# A nanobody against a Pontixanthobacter HdeA/HdeB family protein

The site on this HdeA/HdeB family protein from Pontixanthobacter posed a mixed chemical problem. Its helices exposed phenylalanines and methionines among acidic side chains, next to a glutamate-rich stretch near the C-terminus, so a binder had to cover nonpolar surface while accommodating negative charge. All structures and effects on binding were computed by a predictive model, and none was measured.

Target sequence: MLNTFKYLPLVVAAAFAVPAAAQSDEEIYEGGVNCGALHSYISGALQDADEQAAGQAFESATRFFMLALVRNEETAENDMQKIVDSLIERIEGMESDTEIEEFIAAGIKRCEAFRESVAEEYDAIEFEDEAQEEPQAEE

Starting nanobody: EVQLVESGGGLVQTGDSLRLSCAASGSISSLKVAAWFRQAPGKQRELVARVIFADFTHYADFAKVRFTISRDTAKQTVYLQMSSLRPEDTAVYYCAVYSGRRLYWGQGTQVTVSS

In silico complex, binder last:
Amino acid sequence: MLNTFKYLPLVVAAAFAVPAAAQSDEEIYEGGVNCGALHSYISGALQDADEQAAGQAFESATRFFMLALVRNEETAENDMQKIVDSLIERIEGMESDTEIEEFIAAGIKRCEAFRESVAEEYDAIEFEDEAQEEPQAEE
Amino acid sequence: EVQLVESGGGLVQTGDSLRLSCAASGSISSLKVAAWFRQAPGKQRELVARVIFADFTHYADFAKVRFTISRDTAKQTVYLQMSSLRPEDTAVYYCAVYSGRRLYWGQGTQVTVSS
Repeated sequence: MLNTFKYLPLVVAAAFAVPAAAQSDEEIYEGGVNCGALHSYISGALQDADEQAAGQAFESATRFFMLALVRNEETAENDMQKIVDSLIERIEGMESDTEIEEFIAAGIKRCEAFRESVAEEYDAIEFEDEAQEEPQAEE
Repeated sequence: EVQLVESGGGLVQTGDSLRLSCAASGSISSLKVAAWFRQAPGKQRELVARVIFADFTHYADFAKVRFTISRDTAKQTVYLQMSSLRPEDTAVYYCAVYSGRRLYWGQGTQVTVSS
């Protein structure tokens, strides 16, 4: 079976070159910027339709971005912005809503595999709601 | 050591505007991932707004129309512009910033909105 990766535009192919089982800092960085960009796009697209889902996508985008940021603070923002710009351009060029939905669903599936492969680090990222000990007395 | 200092709080009237600032010092070189939270007396701390790369933002429902988060990375400062303030906005406002995998909090600035 031929590598379907070759049939994507170079920019989009690079944007979705997400390793299914990331092992190195370079692989984790790449997955972080690509999956962060995808979830940022999803969050923006859902803001008016389903704010709760948009917030969850924003949290995912943040966690993925943090995986990349800790590995290279100098490049992570620019690389992620380039990928977001590429996603928007690719989606605007698609002929149907079905094509767009399939493209997004495939990206989510790859990002879920990546997240599972780095789950220990991903889940260990301290999140805003967990920064302080909460008093038990108010329950 | 990372230190965050909020400022700009105070006593204001219903309908007023107020701009909160959060200045970072120490080893933080940029404020790429930041947030504002608030805590009213007797309530749990709640999200107000977040910002990540390229000023991509997310707001709680109560803040969507009236509040704006922004950052000035050259000044290492995060802002919360609040407009059309209401008594229910009375709270201590905290900024939070990621550095590495850790979340750092300021000490808070009090905002009190009177009728």

Numbering is sequential along each chain and follows no antibody scheme. Each design made one substitution in the incumbent, the best binder up to that point.

## Around the three CDRs

A35->N replaced a CDR1 alanine that had no persistent contact with the target. The bottom line was that predicted binding was unaffected. The asparagine made no lasting contact either, so the position probably contributed little directly.

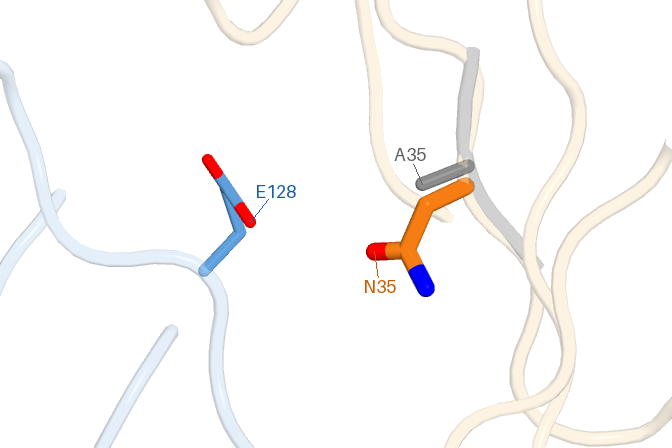
A35->N near target E128, with the old side chain in gray, the new one in orange and target residues in blue. The close-ups each come from a single predicted structure, whose polar contacts are dashed; the text goes by what most predictions agree on, which may be fewer bonds.

F53->W enlarged a CDR2 ring that lay against target S40, F65, E77, M80, Q81 and V84. It produced weaker modelled binding. Tryptophan kept those neighbours except S40, and binder R101 came away from target I125. The larger indole may have fitted poorly between the helices and shifted the binder.

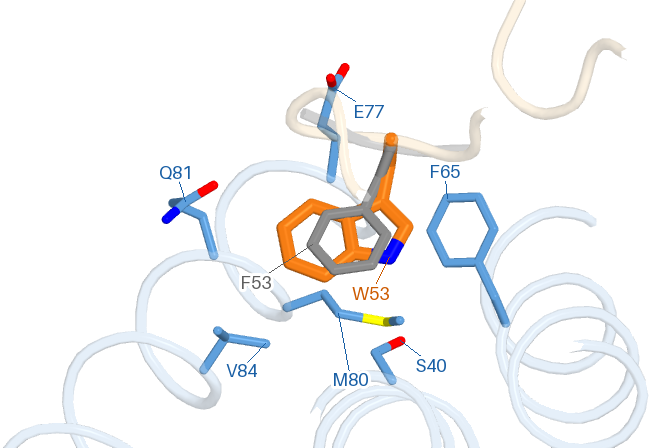
F53->W among target S40, F65, E77, M80, Q81 and V84.

R102->Y changed a CDR3 arginine that only grazed target E126. Against the incumbent, its predicted binding was judged equivalent. Tyrosine grazed the same glutamate, suggesting that the positive charge had been doing little in this pose.

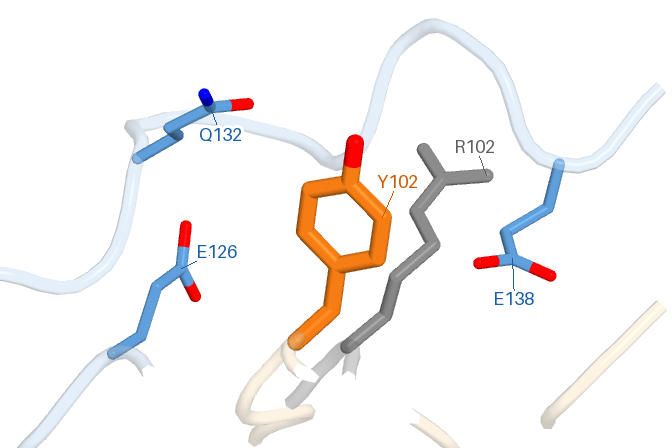
R102->Y with target E126, Q132 and E138.

Y59->W altered a CDR2 residue in marginal contact with target E51. This binder performed like the incumbent in the model. W59 hydrogen-bonded through its backbone to target Q47. In CDR3, L103 reached target F127, Y98 lost packing on target E126, and R101 left target I125 for V70, nearing the like charge of target R71. Gains and losses may have cancelled.

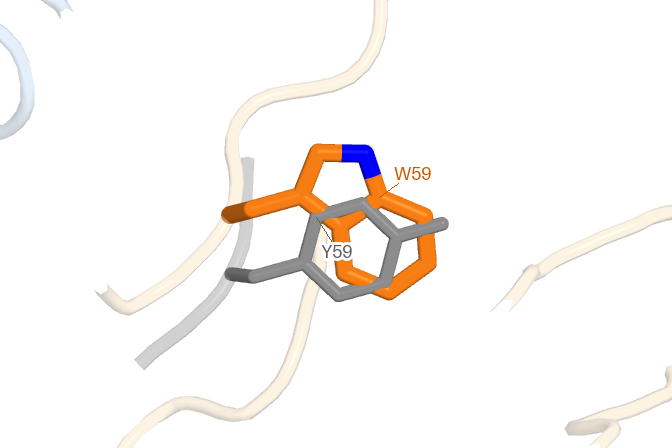
Y59->W, with no target residue near enough to draw.

## Along the acidic C-terminal stretch

R50->F removed a CDR2 arginine that rested on target F58, F127 and E128 and formed a salt bridge with E128. The net result was poorer predicted binding. Phenylalanine kept both aromatic neighbours and added target T62 but lost E128, while binder R101 again moved from target I125 toward V70 and R71. Arginine probably suited this boundary because it can both lie against rings and pair with a carboxylate.

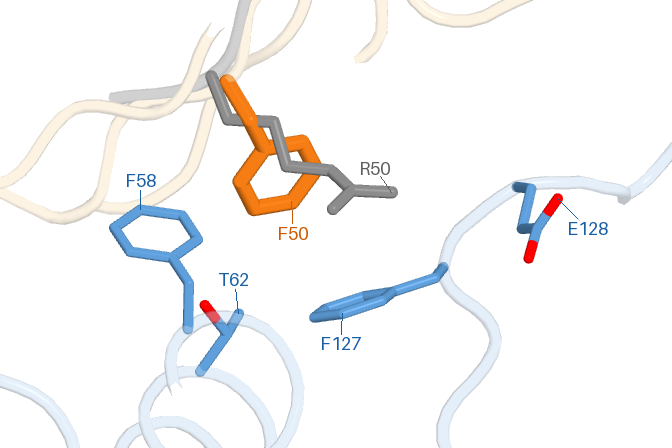
R50->F with target F58, T62, F127 and E128.

L103->R put a positive charge in CDR3, where leucine packed against target E126 and bonded to it through the backbone. It yielded weaker computed binding. Arginine formed a salt bridge with target E130, and binder R45 reached target P135, but the hydrogen bonds from positions 103 and 98 to E126 disappeared. The new ion pair apparently could not replace the close fit of leucine.

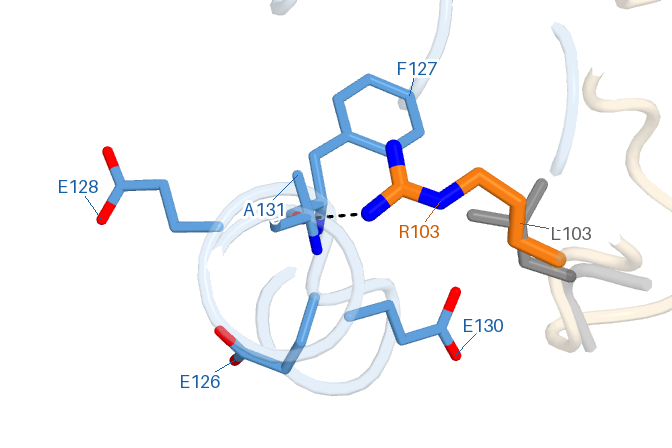
L103->R with target E126, F127, E128, E130 and A131.

L103->K tried another cation in place of the leucine on target E126. Its predicted binding was judged worse than the incumbent's. Lysine merely brushed target D129, the same hydrogen bonds were lost, and binder R101 approached target R71. Matching the region's charge again seemed a poor trade for nonpolar packing.

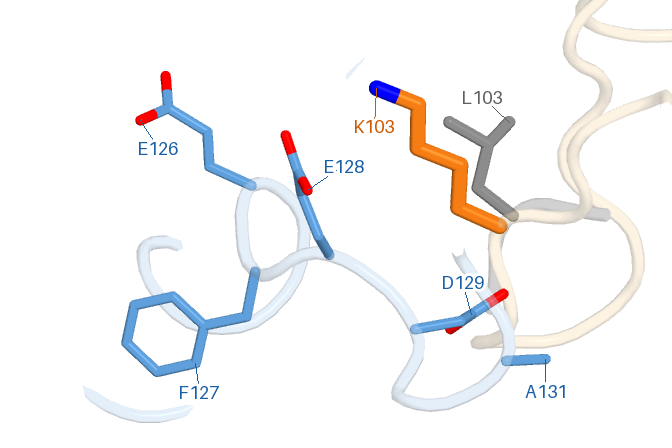
L103->K with target E126, F127, E128, D129 and A131.

L103->G removed the side chain that lay on target E126. This binder underperformed the incumbent in the prediction. Glycine held no stable contact, and binder R50 lost target F127. Since no charge had been added, the leucine itself appeared to matter, perhaps by steadying this stretch of the target.

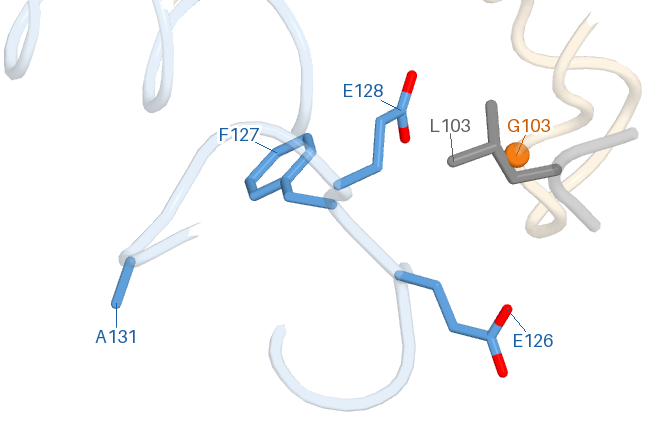
L103->G with target E126, F127, E128 and A131.

## The helical face and its surroundings

F53->H put a smaller, polar ring into the patch lined by target F65, M80 and V84. On balance, predicted binding was unchanged. Histidine touched only target E77 and Q81, hydrogen-bonding to the latter. Binder V33 lost target M66, and Y98 lost target E126. The new polar bond may have offset some of the missing packing.

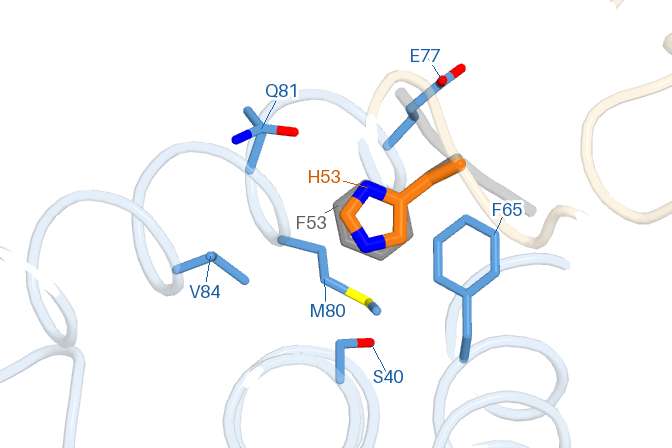
F53->H among target S40, F65, E77, M80, Q81 and V84.

I52->K charged a CDR2 position that sat on target F58 and T62. It produced far weaker predicted binding. The model could not place the binder reliably, so no new contacts could be read. Burying an ammonium group against this largely nonpolar surface was a plausible cause.

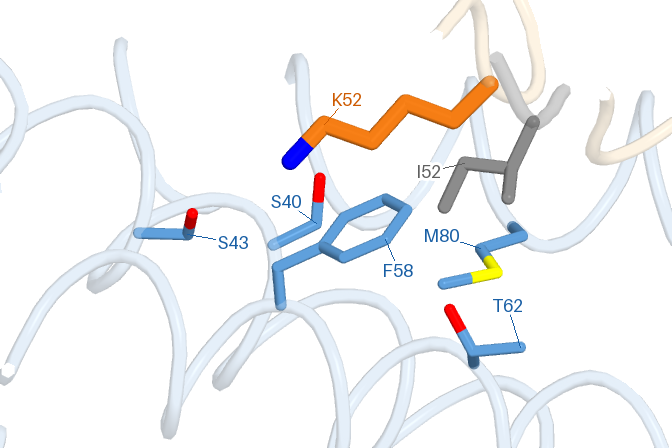
I52->K with target S40, S43, F58, T62 and M80.

K32->R exchanged a CDR1 lysine that lay on target L69 and paired with E77. Its modelled binding was rated level with the incumbent's. Arginine kept the salt bridge and L69, reached target F65 and bonded to the backbone of target E73, while binder S29 lost its bond to E73. Either long cation seemed adequate here.

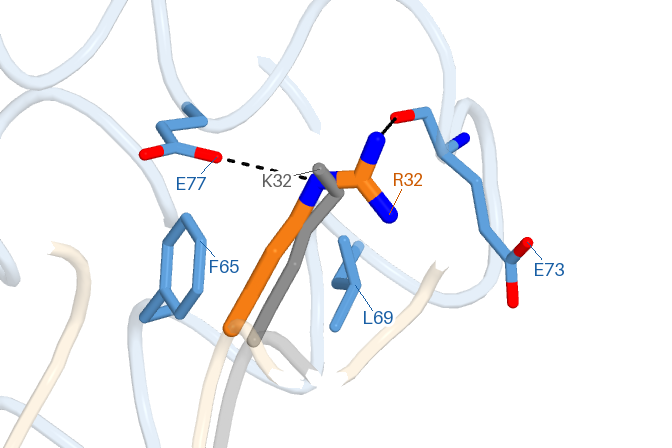
K32->R with target F65, L69, E73 and E77.

L103->D placed an acid where leucine met target E126. The binder carrying it fell short of the incumbent in the model. No dependable pose emerged. Repulsion from nearby carboxylates may have compounded the loss of the leucine.

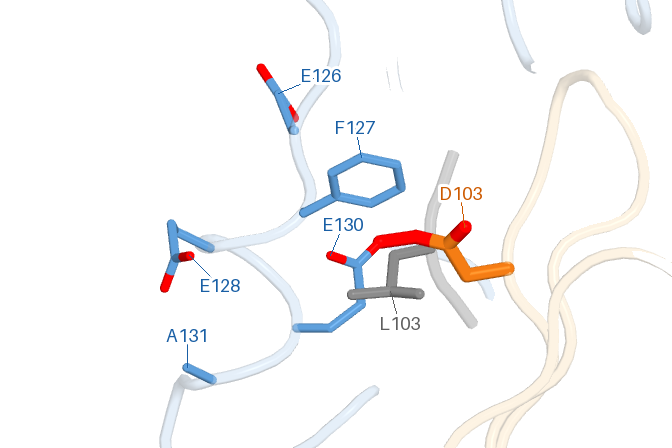
L103->D with target E126, F127, E128, E130 and A131.

F53->V shrank the side chain that spanned target S40, F65, E77, M80, Q81 and V84. Overall, predicted binding was unaffected. Valine still touched target F65, E77 and M80. Taken with histidine and tryptophan, this suggested that the position tolerated less bulk more readily than more.

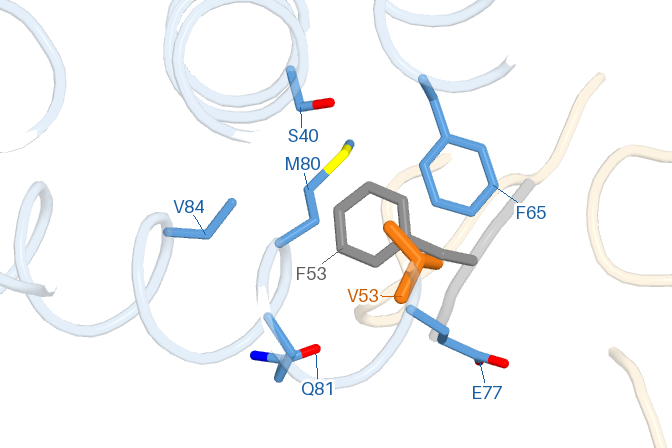
F53->V among target S40, F65, E77, M80, Q81 and V84.

## The CDR loops and their backbones

R101->P replaced a CDR3 arginine that paired with target E121, packed on I125 and shared a backbone hydrogen bond with E126. It produced tighter predicted binding and became the incumbent. Proline gave up the salt bridge but kept the other interactions. Its ring may have fixed the loop in a suitable shape, whereas the arginine had drifted in several earlier designs.

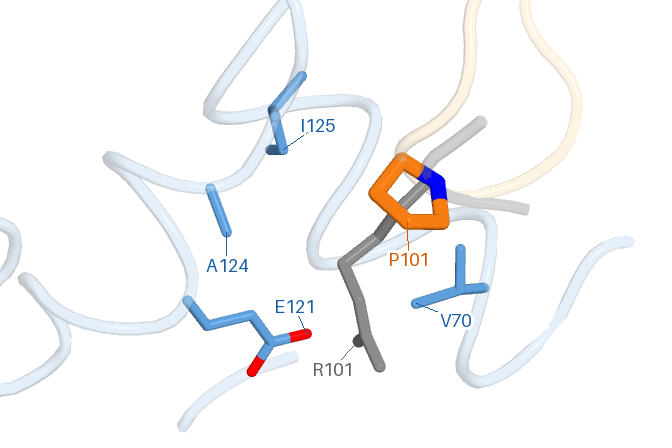
R101->P with target V70, E121, A124 and I125.

Y59->F, made on the P101 background, removed the hydroxyl from a residue that only skimmed target Q47 and E51. Its computed binding was judged better, and it was carried forward. F59 bonded through its backbone to target Q47, binder H58 gained packing and a hydrogen bond with target E51, and binder R102 settled on target E126. Tryptophan had made the same Q47 bond without benefit, so that bond alone did not explain the gain.

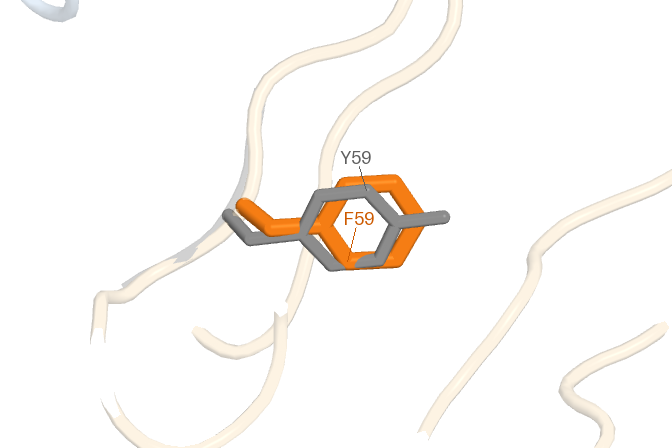
Y59->F, with no target residue near enough to draw.

V33->P, added to P101/F59, changed a CDR1 valine resting on target F65 and M66. This binder was predicted to outperform the incumbent and replaced it. Proline kept both contacts and added target T62. A compact nonpolar ring probably fitted the helix well and may also have stiffened the loop.

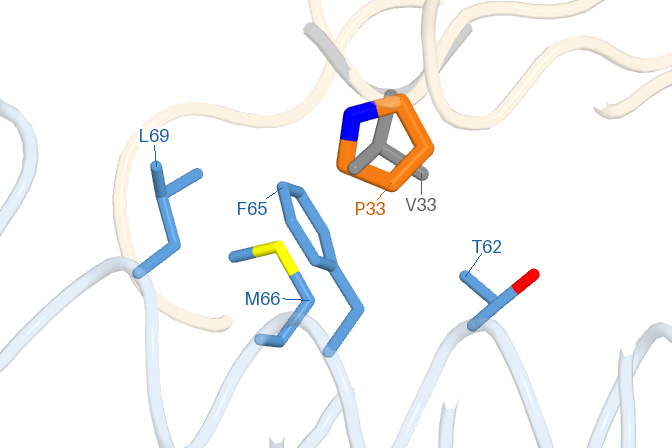
V33->P with target T62, F65, M66 and L69.

L103->K was revisited on the P33/F59/P101 background, where leucine packed on target F127 and retained its backbone bond to E126. The outcome was poorer predicted binding, and the incumbent stood. Lysine kept that bond and added one to the backbone of target E128, but lost F127. Binder P33, F53 and Y98 also lost target F65, Q81 and T62, respectively. Hydrogen bonding thus seemed insufficient without leucine's nonpolar packing.

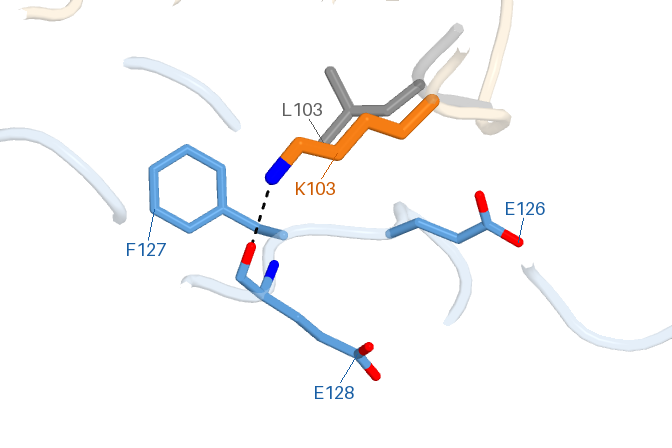
L103->K with target E126, F127 and E128.

## The interface as a whole

The best design combined V33->P/Y59->F/R101->P. Its predicted binding was far better than that of the starting nanobody, and its interface was modelled with confidence.

Final nanobody: EVQLVESGGGLVQTGDSLRLSCAASGSISSLKPAAWFRQAPGKQRELVARVIFADFTHFADFAKVRFTISRDTAKQTVYLQMSSLRPEDTAVYYCAVYSGPRLYWGQGTQVTVSS

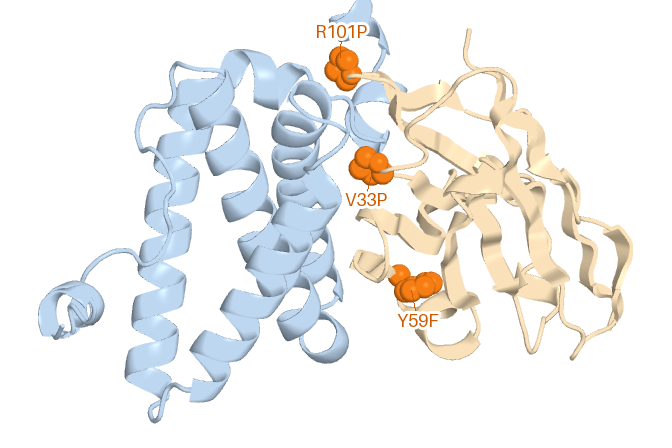
The final complex, with the target in pale blue, the binder in pale orange and the substituted side chains as orange spheres.

The predictions favored nonpolar cover for the target's helical face around F58, T62, F65 and M66, supplied by binder P33 and I52. At binder position 53, beside target M80, phenylalanine, histidine and valine served about equally. Along target I125 to F127, they favored a CDR3 with proline at 101 and leucine at 103, which together with Y98 combined packing with hydrogen bonds to E126. Phenylalanine was preferred to tyrosine at binder position 59, perhaps indirectly.

Positive charge suited particular places: lysine or arginine at binder position 32, facing target E77, and arginine at 50, although its salt bridge to target E128 was absent from the final model. The predictions argued against lysine at 52, tryptophan at 53, phenylalanine at 50, and a charge or glycine at 103. Despite the target's acidity, they favored close packing and probably firmer loops over added cations.